Client: My target is the chromophore lyase CpcS/CpeS from Hypnea, possibly just one domain of it, and I have a 68-residue minibinder.

Target: MILKFKNLANYLEGKWISNQTIYNLQDKKTYSNKFITEVPSLNSLNYNNLKNIACITKNQNKYTIYQYFFPCSLNKKQGFINKTENKKIKHYIYFFKNKVLKITNFINSVKYIEYIYFINQNFKLSLGVIKIYNKYRVICFTSDIKFSINKTNSID

Starting binder: MLTEKIKEVAQKIAKLAIEKGDEADEEVSELLDELQDLFEKNPDVDKAKIVKESYDHVVEELKKKEKQ

This is the structural model for those sequences.
Amino acid sequence: MILKFKNLANYLEGKWISNQTIYNLQDKKTYSNKFITEVPSLNSLNYNNLKNIACITKNQNKYTIYQYFFPCSLNKKQGFINKTENKKIKHYIYFFKNKVLKITNFINSVKYIEYIYFINQNFKLSLGVIKIYNKYRVICFTSDIKFSINKTNSID
Amino acid sequence: MLTEKIKEVAQKIAKLAIEKGDEADEEVSELLDELQDLFEKNPDVDKAKIVKESYDHVVEELKKKEKQ
């Protein structure tokens, strides 16, 4: 389990340029966003004390923080994410297998499902889907390309 | 030619994820391996642009289906 969490951390680590396209299937409108996501390296800190991986997304002057927590010892299949935005916390479940990170949140009639595909160390894709009353309402695509491949602070 | 193959694979990944979700995990895993290989063989391709074009295509197909 700890090895799989280190693998996830290695895939997430870095500073990323994110290009996001949101497709609203009901009104047929498309929205585009560009933002920066930063995930500090576990190797740059005392890894024995780390309890989560923090992904910090900056869009304009707003920050969103995603904290990935270790799976609990009894059931090692899934972990938790706390998303903090504007002092509100939302909870997600994640599952990581074979270079695919699945993130879900099911609240009332709203189902959020996101698949993050790690193509290589410097490129990942995300496909997010929102269903409301089991009908597709929103599709979100994000591409993440890593900033300057890190000659200064890691051996990759 | 290889650009068209990249689009084809990316489109299939998107369709499977949207339509089948977890039921297609093995198919998607194989397609992701293929996509990685194609990008390694074509390092000059604008990865974000080509995948976005592929996903736009899939979304347009979904829009047409919902009008039916």

How does the binder sit?

Consultant: Its three helices lie against the target's strands. In helix 1, I13 and A17 meet target Y117 and Y115, while I18 meets target L127 and Y136. In helix 2, D22 forms a salt bridge with target K102, and L32 and F39 rest against target Y117 and F123. Helix 3 runs from target F123 past F141 toward the target's L25 loop. All structures and binding outcomes here are predictions, with no affinity measurements behind them. Each mutant is compared with its parent, the best design so far.

Client: What does K52S+Y55T do?

Consultant: It is predicted to bind worse. In the parent's helix 3, K52 lies against target T21 and Y55 against target F141. Both replacements are shorter and carry a hydroxyl near the backbone. The mutant cannot be placed reliably, so its contacts are unknown, and neither change can be blamed separately.

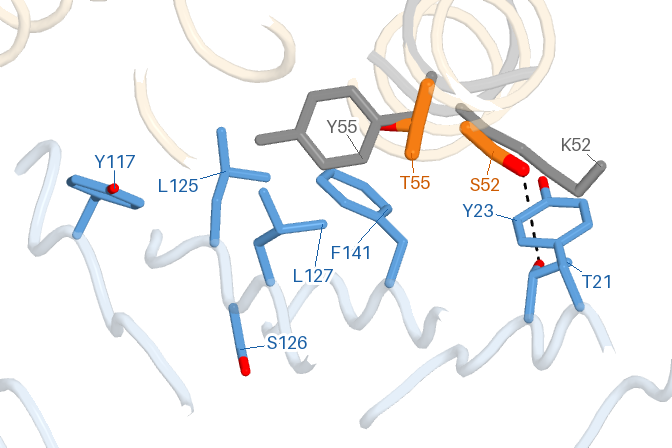
Y55T and K52S near target T21, Y23 and F141, with old side chains gray, new ones orange and target residues blue. Only one of the repeated predictions is pictured each time, with dashes for its possible hydrogen bonds; the description keeps to bonds found in a majority of the models.

Client: How about G21I+K47V?

Consultant: That scores below the parent. G21, in a binder loop, only grazes target Y115, while K47 in helix 3 leans on target F123. The mutant has no dependable pose. Isoleucine may restrict a turn that glycine makes easily, or valine may fit the target's ring less well than lysine's flexible chain.

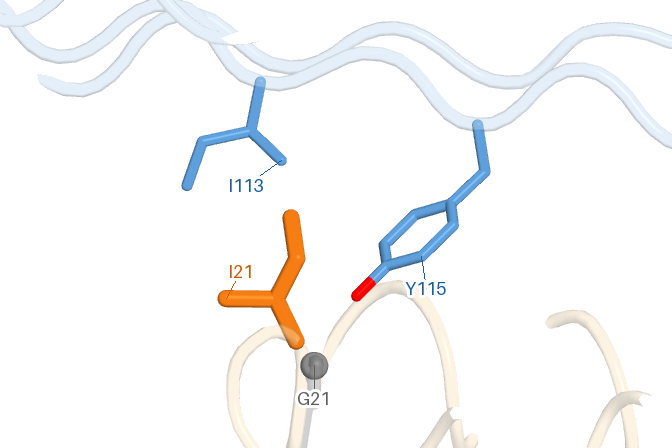
G21I beside target I113 and Y115.

Client: And I18Q on its own?

Consultant: The calculation disfavors it. I18 nestles against target L127 and Y136 and makes a backbone hydrogen bond to the latter. With glutamine, the binder's placement becomes uncertain. A polar amide probably suits this hydrophobic patch poorly, since it gives up water without an obvious replacement partner.

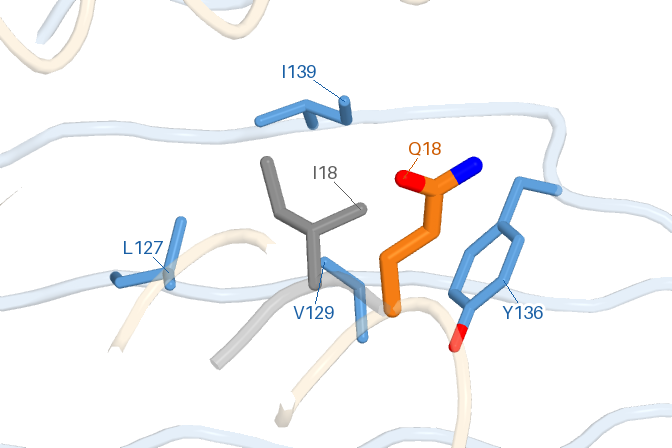
I18Q among target L127, V129, Y136 and I139.

Client: What happens with K47I+V59W?

Consultant: The pair is predicted to destabilize the complex. In the parent, K47 contacts target F123, and V59, further along helix 3, fits against target Y23 and I139. Tryptophan could be too bulky there, but no trustworthy arrangement emerges, and K47I may also contribute.

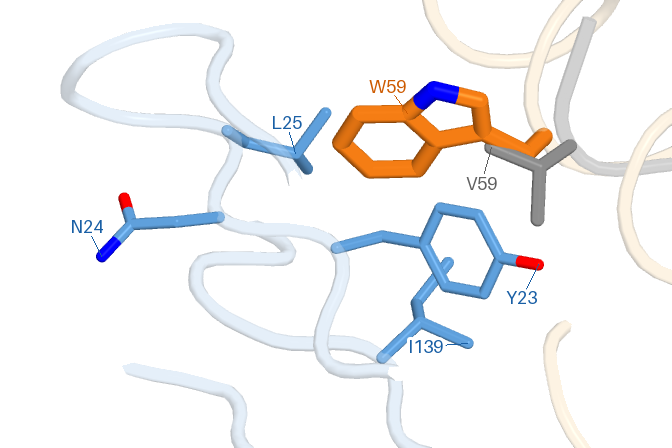
V59W near target Y23, L25 and I139.

Client: What if K63D reverses a charge?

Consultant: It scores about level with the parent and is not kept. K63 in helix 3 touches target L25 and K28. Aspartate keeps both contacts and adds a salt bridge to target K28. That looks attractive, but water may screen the charges, or the cost of desolvating them may cancel the gain.

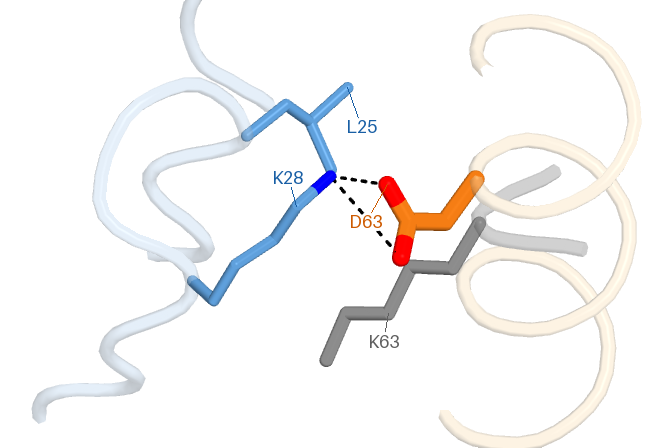
K63D beside target L25 and K28.

Client: How does L32V+K47M fare?

Consultant: It is predicted to bind worse. L32 and K47 lie against target aromatics, Y117 and F123 respectively, and the mutant's contacts cannot be read with confidence. Valine is shorter than leucine and less comfortable in a helix, which might matter, though its effect is entangled with methionine's.

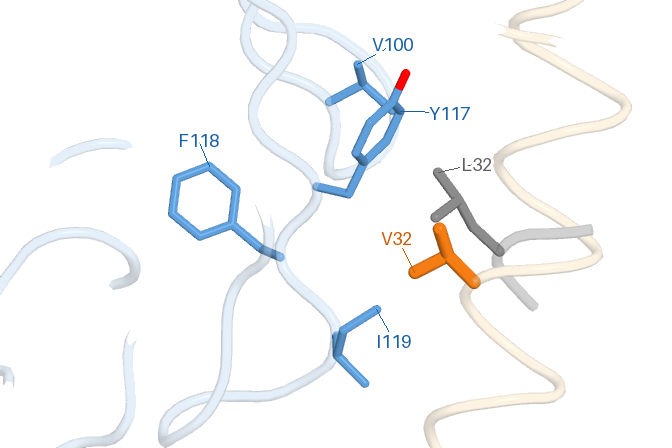
L32V near target V100, Y117 and I119.

Client: And K47L+K52R?

Consultant: This mutant is disfavored by the calculation. The parent's two lysines meet target F123 and T21, whereas the mutant finds no convincing position. Leucine removes one charge, and arginine keeps the other on a broader tip. Either change could disturb the fit of helix 3.

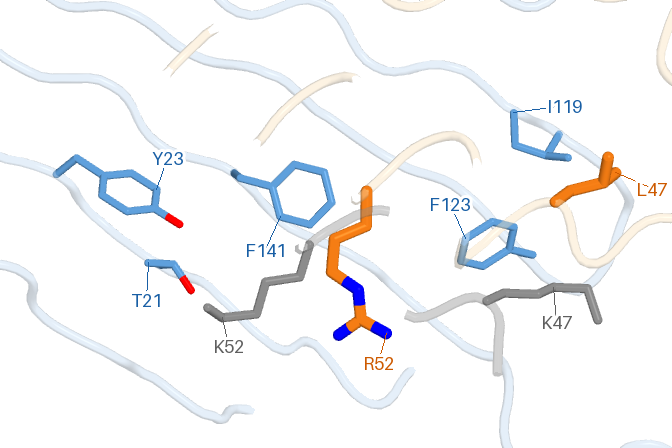
K52R and K47L with target T21, Y23, I119 and F123.

Client: What does D56P give?

Consultant: It scores below the parent. D56 hydrogen-bonds to target Y23, and the proline version has no reliable placement. Proline lacks the carboxylate and cannot donate a backbone hydrogen bond, so it plausibly both removes a polar contact and distorts helix 3.

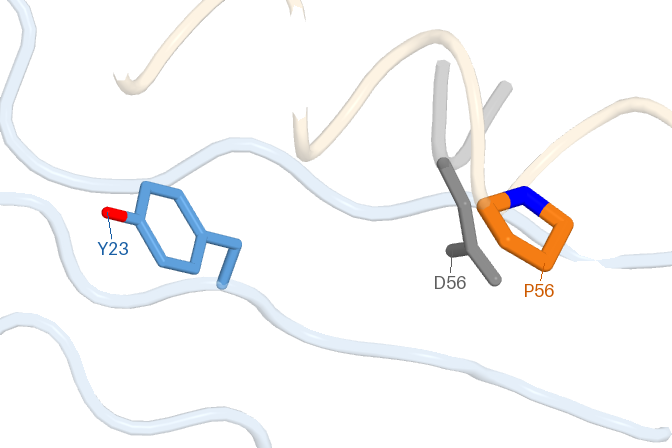
D56P next to target Y23.

Client: What about K63N?

Consultant: Predicted binding is essentially unchanged, so the parent stays. Lysine reaches target L25 and K28, while asparagine merely brushes target L25. Positive, negative and neutral side chains score alike here, suggesting that this position contributes little.

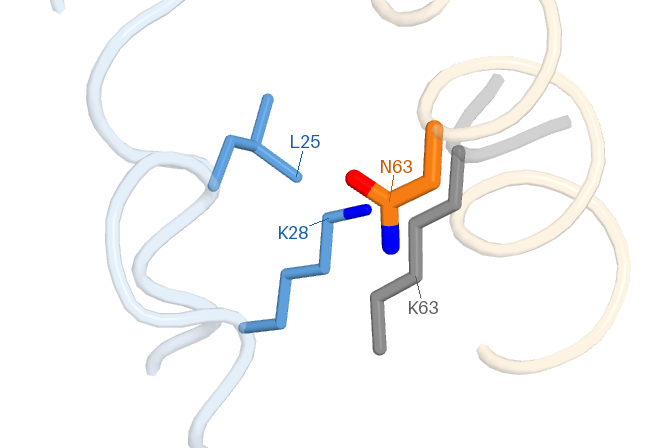
K63N with target L25 and K28.

Client: How does I18A+L32G come out?

Consultant: It is predicted to destabilize the complex. I18 covers target L127 and Y136, and L32 covers target Y117. The mutant's pose is uncertain, but both changes strip away hydrophobic surface, and glycine may also loosen helix 2. Their shares cannot be separated.

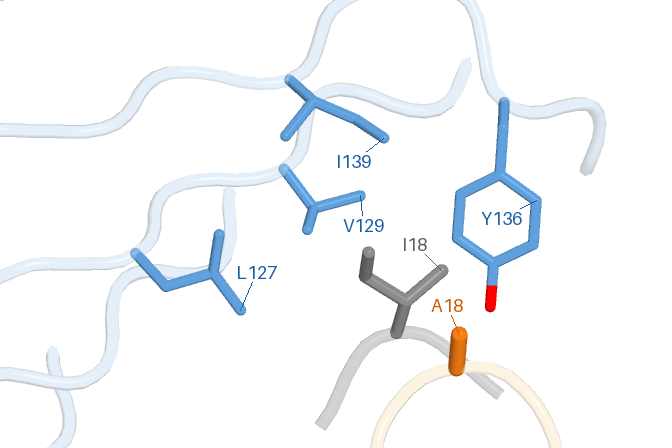
I18A laid onto the parent's pose, near target L127, V129 and Y136.

Client: And A17Y+K47L?

Consultant: The calculation disfavors the pair. The small A17 sits against target Y115, and K47 against target F123. A tyrosine might crowd helix 1 away from the target, but there is no credible pose to confirm it, and K47L could be responsible too.

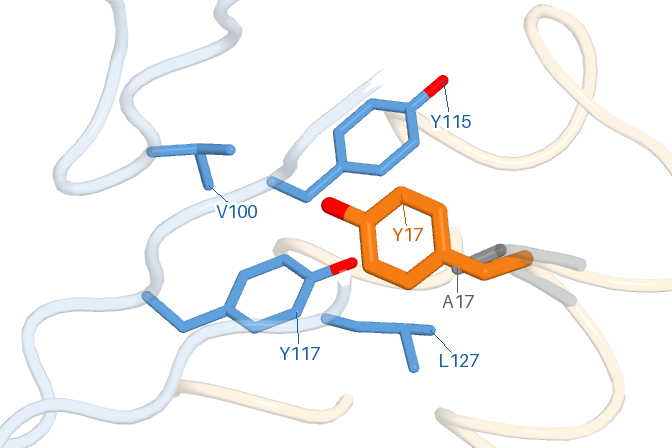
A17Y laid onto the parent's pose, near target Y115, Y117 and L127.

Client: What comes of E19V+L62E?

Consultant: It is predicted to bind worse. E19 in helix 1 just reaches target Y136, and L62 in helix 3 skims target I139. These faint contacts explain little, and the mutant's are unresolved. One possibility is that glutamate's charge is unwelcome beside the target's isoleucine.

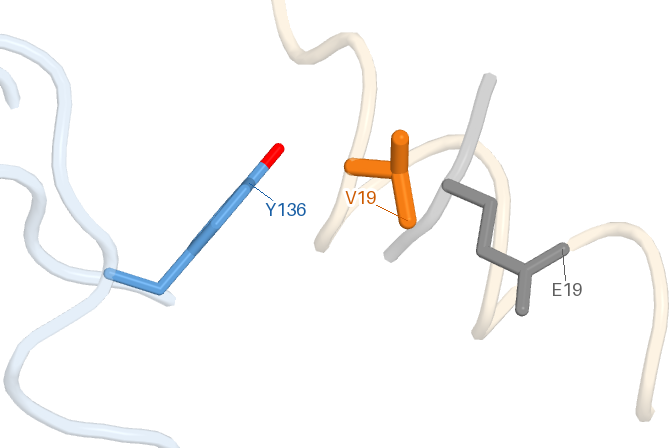
E19V beside target Y136.

Client: How about A48S+Y55E?

Consultant: That scores below the parent, still the starting design. A48 in helix 3 lightly touches target F123, S143 and I145, while Y55 rests on target F141. The mutant cannot be positioned with confidence. A carboxylate facing that phenylalanine could be costly, though serine's part is unknown.

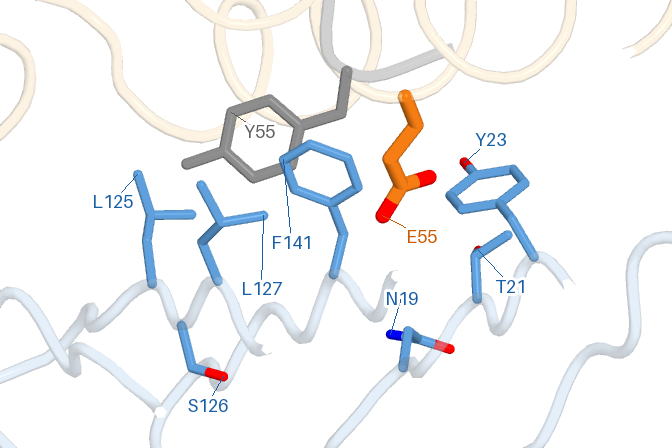
Y55E near target T21, Y23, L125 and F141.

Client: What does A48N do?

Consultant: It is predicted to bind better and becomes the parent. Where alanine hardly reaches the target, asparagine settles against target N19 and hydrogen-bonds to target S143. This is a lone change, so the gain belongs to it. The likely reason is that a short amide spans the gap and finds polar partners.

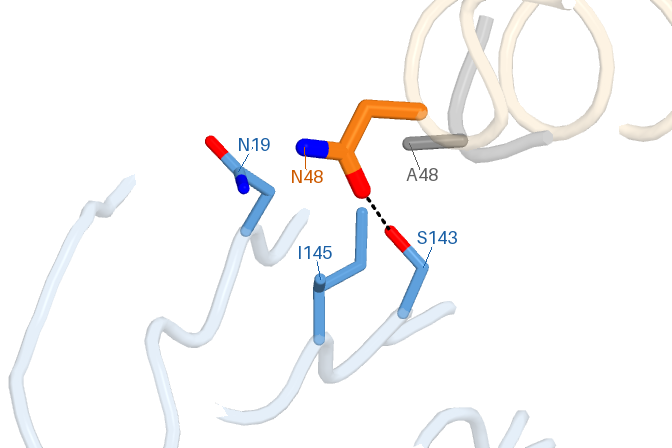
A48N with target N19, S143 and I145.

Client: From that parent, what about N48Y+V59M?

Consultant: It scores far below. In the parent, N48 engages target N19 and S143, and V59 contacts target Y23 and F141. The mutant has no dependable arrangement. Tyrosine may be too large to reproduce the amide's hydrogen bond, and methionine may fit less neatly than compact valine. N48 and V59 stay.

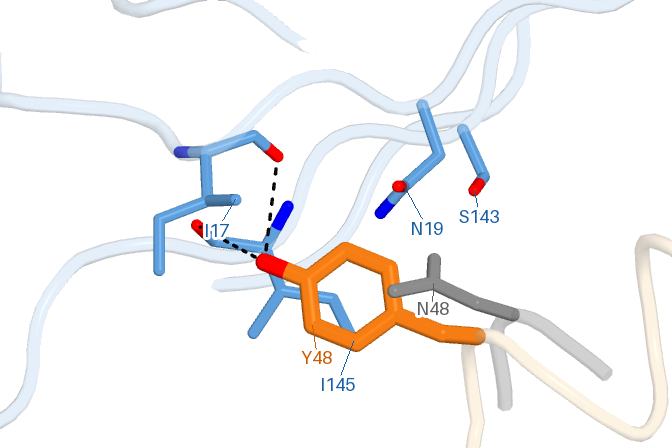
N48Y among target I17, N19, S143 and I145.

Client: And Y55G+L62V?

Consultant: This pair is predicted to bind far better, and both changes join A48N in the parent. Y55 lies against target F141, whereas glycine only grazes target Y23 and F141. L62 skims target L25 and I139, whereas valine sits snugly against target Y136 and I139.

Elsewhere, binder A14 gains contact with target F141 and binder L35 with target I119. Binder Q36 trades its hydrogen bond to target K99 for one to the backbone of target F118. Binder V28 loses target Y117, and binder V59 loses target F141. Smaller side chains may let the helices reseat, outweighing glycine's usual cost in a helix, but neither change can take the credit alone. The earlier pairs containing Y55T and Y55E suggest that simply removing the ring is not enough.

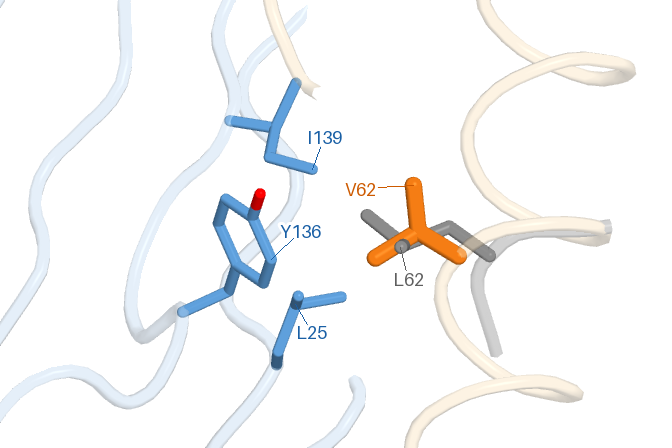
L62V near target L25, Y136 and I139.

Client: What does I18V do there?

Consultant: It is predicted to bind far worse and is dropped. Like isoleucine, valine contacts target L127 and Y136 and keeps the backbone hydrogen bond, so the local contacts do not explain the loss. Further away, binder L35 loses target I119 and binder Q36 loses its bond to target F118, while binder V28 regains target Y117. Perhaps isoleucine's extra carbon helps hold the whole binder in its new seating.

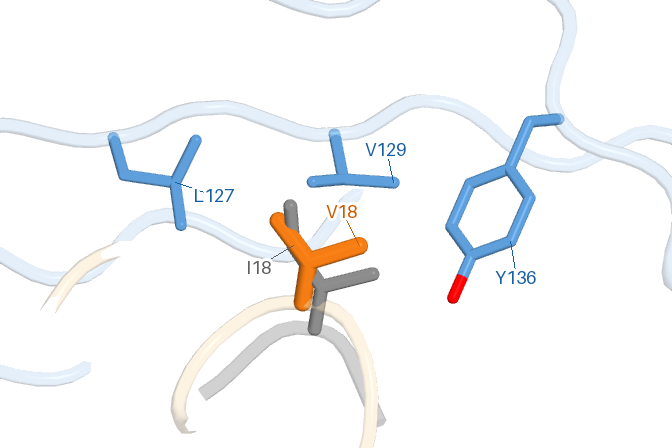
I18V with target L127, V129 and Y136.

Client: Which design is best overall?

Consultant: A48N+Y55G+L62V, which scores far above the start and has a confidently predicted interface.

Final binder: MLTEKIKEVAQKIAKLAIEKGDEADEEVSELLDELQDLFEKNPDVDKNKIVKESGDHVVEEVKKKEKQ

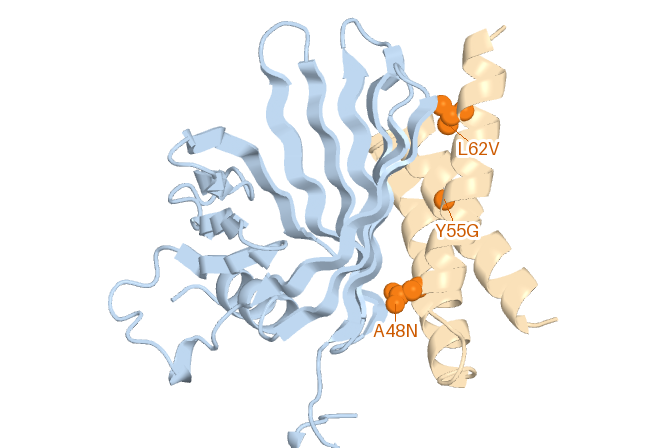
The whole final complex, with the target pale blue, the binder pale orange and the side chains that differ from the start as orange spheres.

Client: So what does this target want from a binder?

Consultant: The predictions favor close hydrophobic packing across its strands, with well-placed polar partners. The clearest evidence supports isoleucine at binder position 18, against target L127 and Y136, and asparagine at 48, bonding to target S143. Glycine at 55 and valine at 62 are favored together.

The modelled interface also uses A17 against target Y115, L32 against target Y117, K47 against target F123, and V59 against target Y23 and I139, although these are varied only in pairs. D56 bonds to target Y23, and D22's salt bridge to target K102 persists but is untested. Position 63 tolerates either charge or a neutral amide.

The calculations argue against a polar or shorter residue at 18 and proline at 56. More tentatively, they disfavor bulky rings at 17, 48 and 59, shortening 32, hydrophobic replacements at 47, and glutamate at 55 or 62.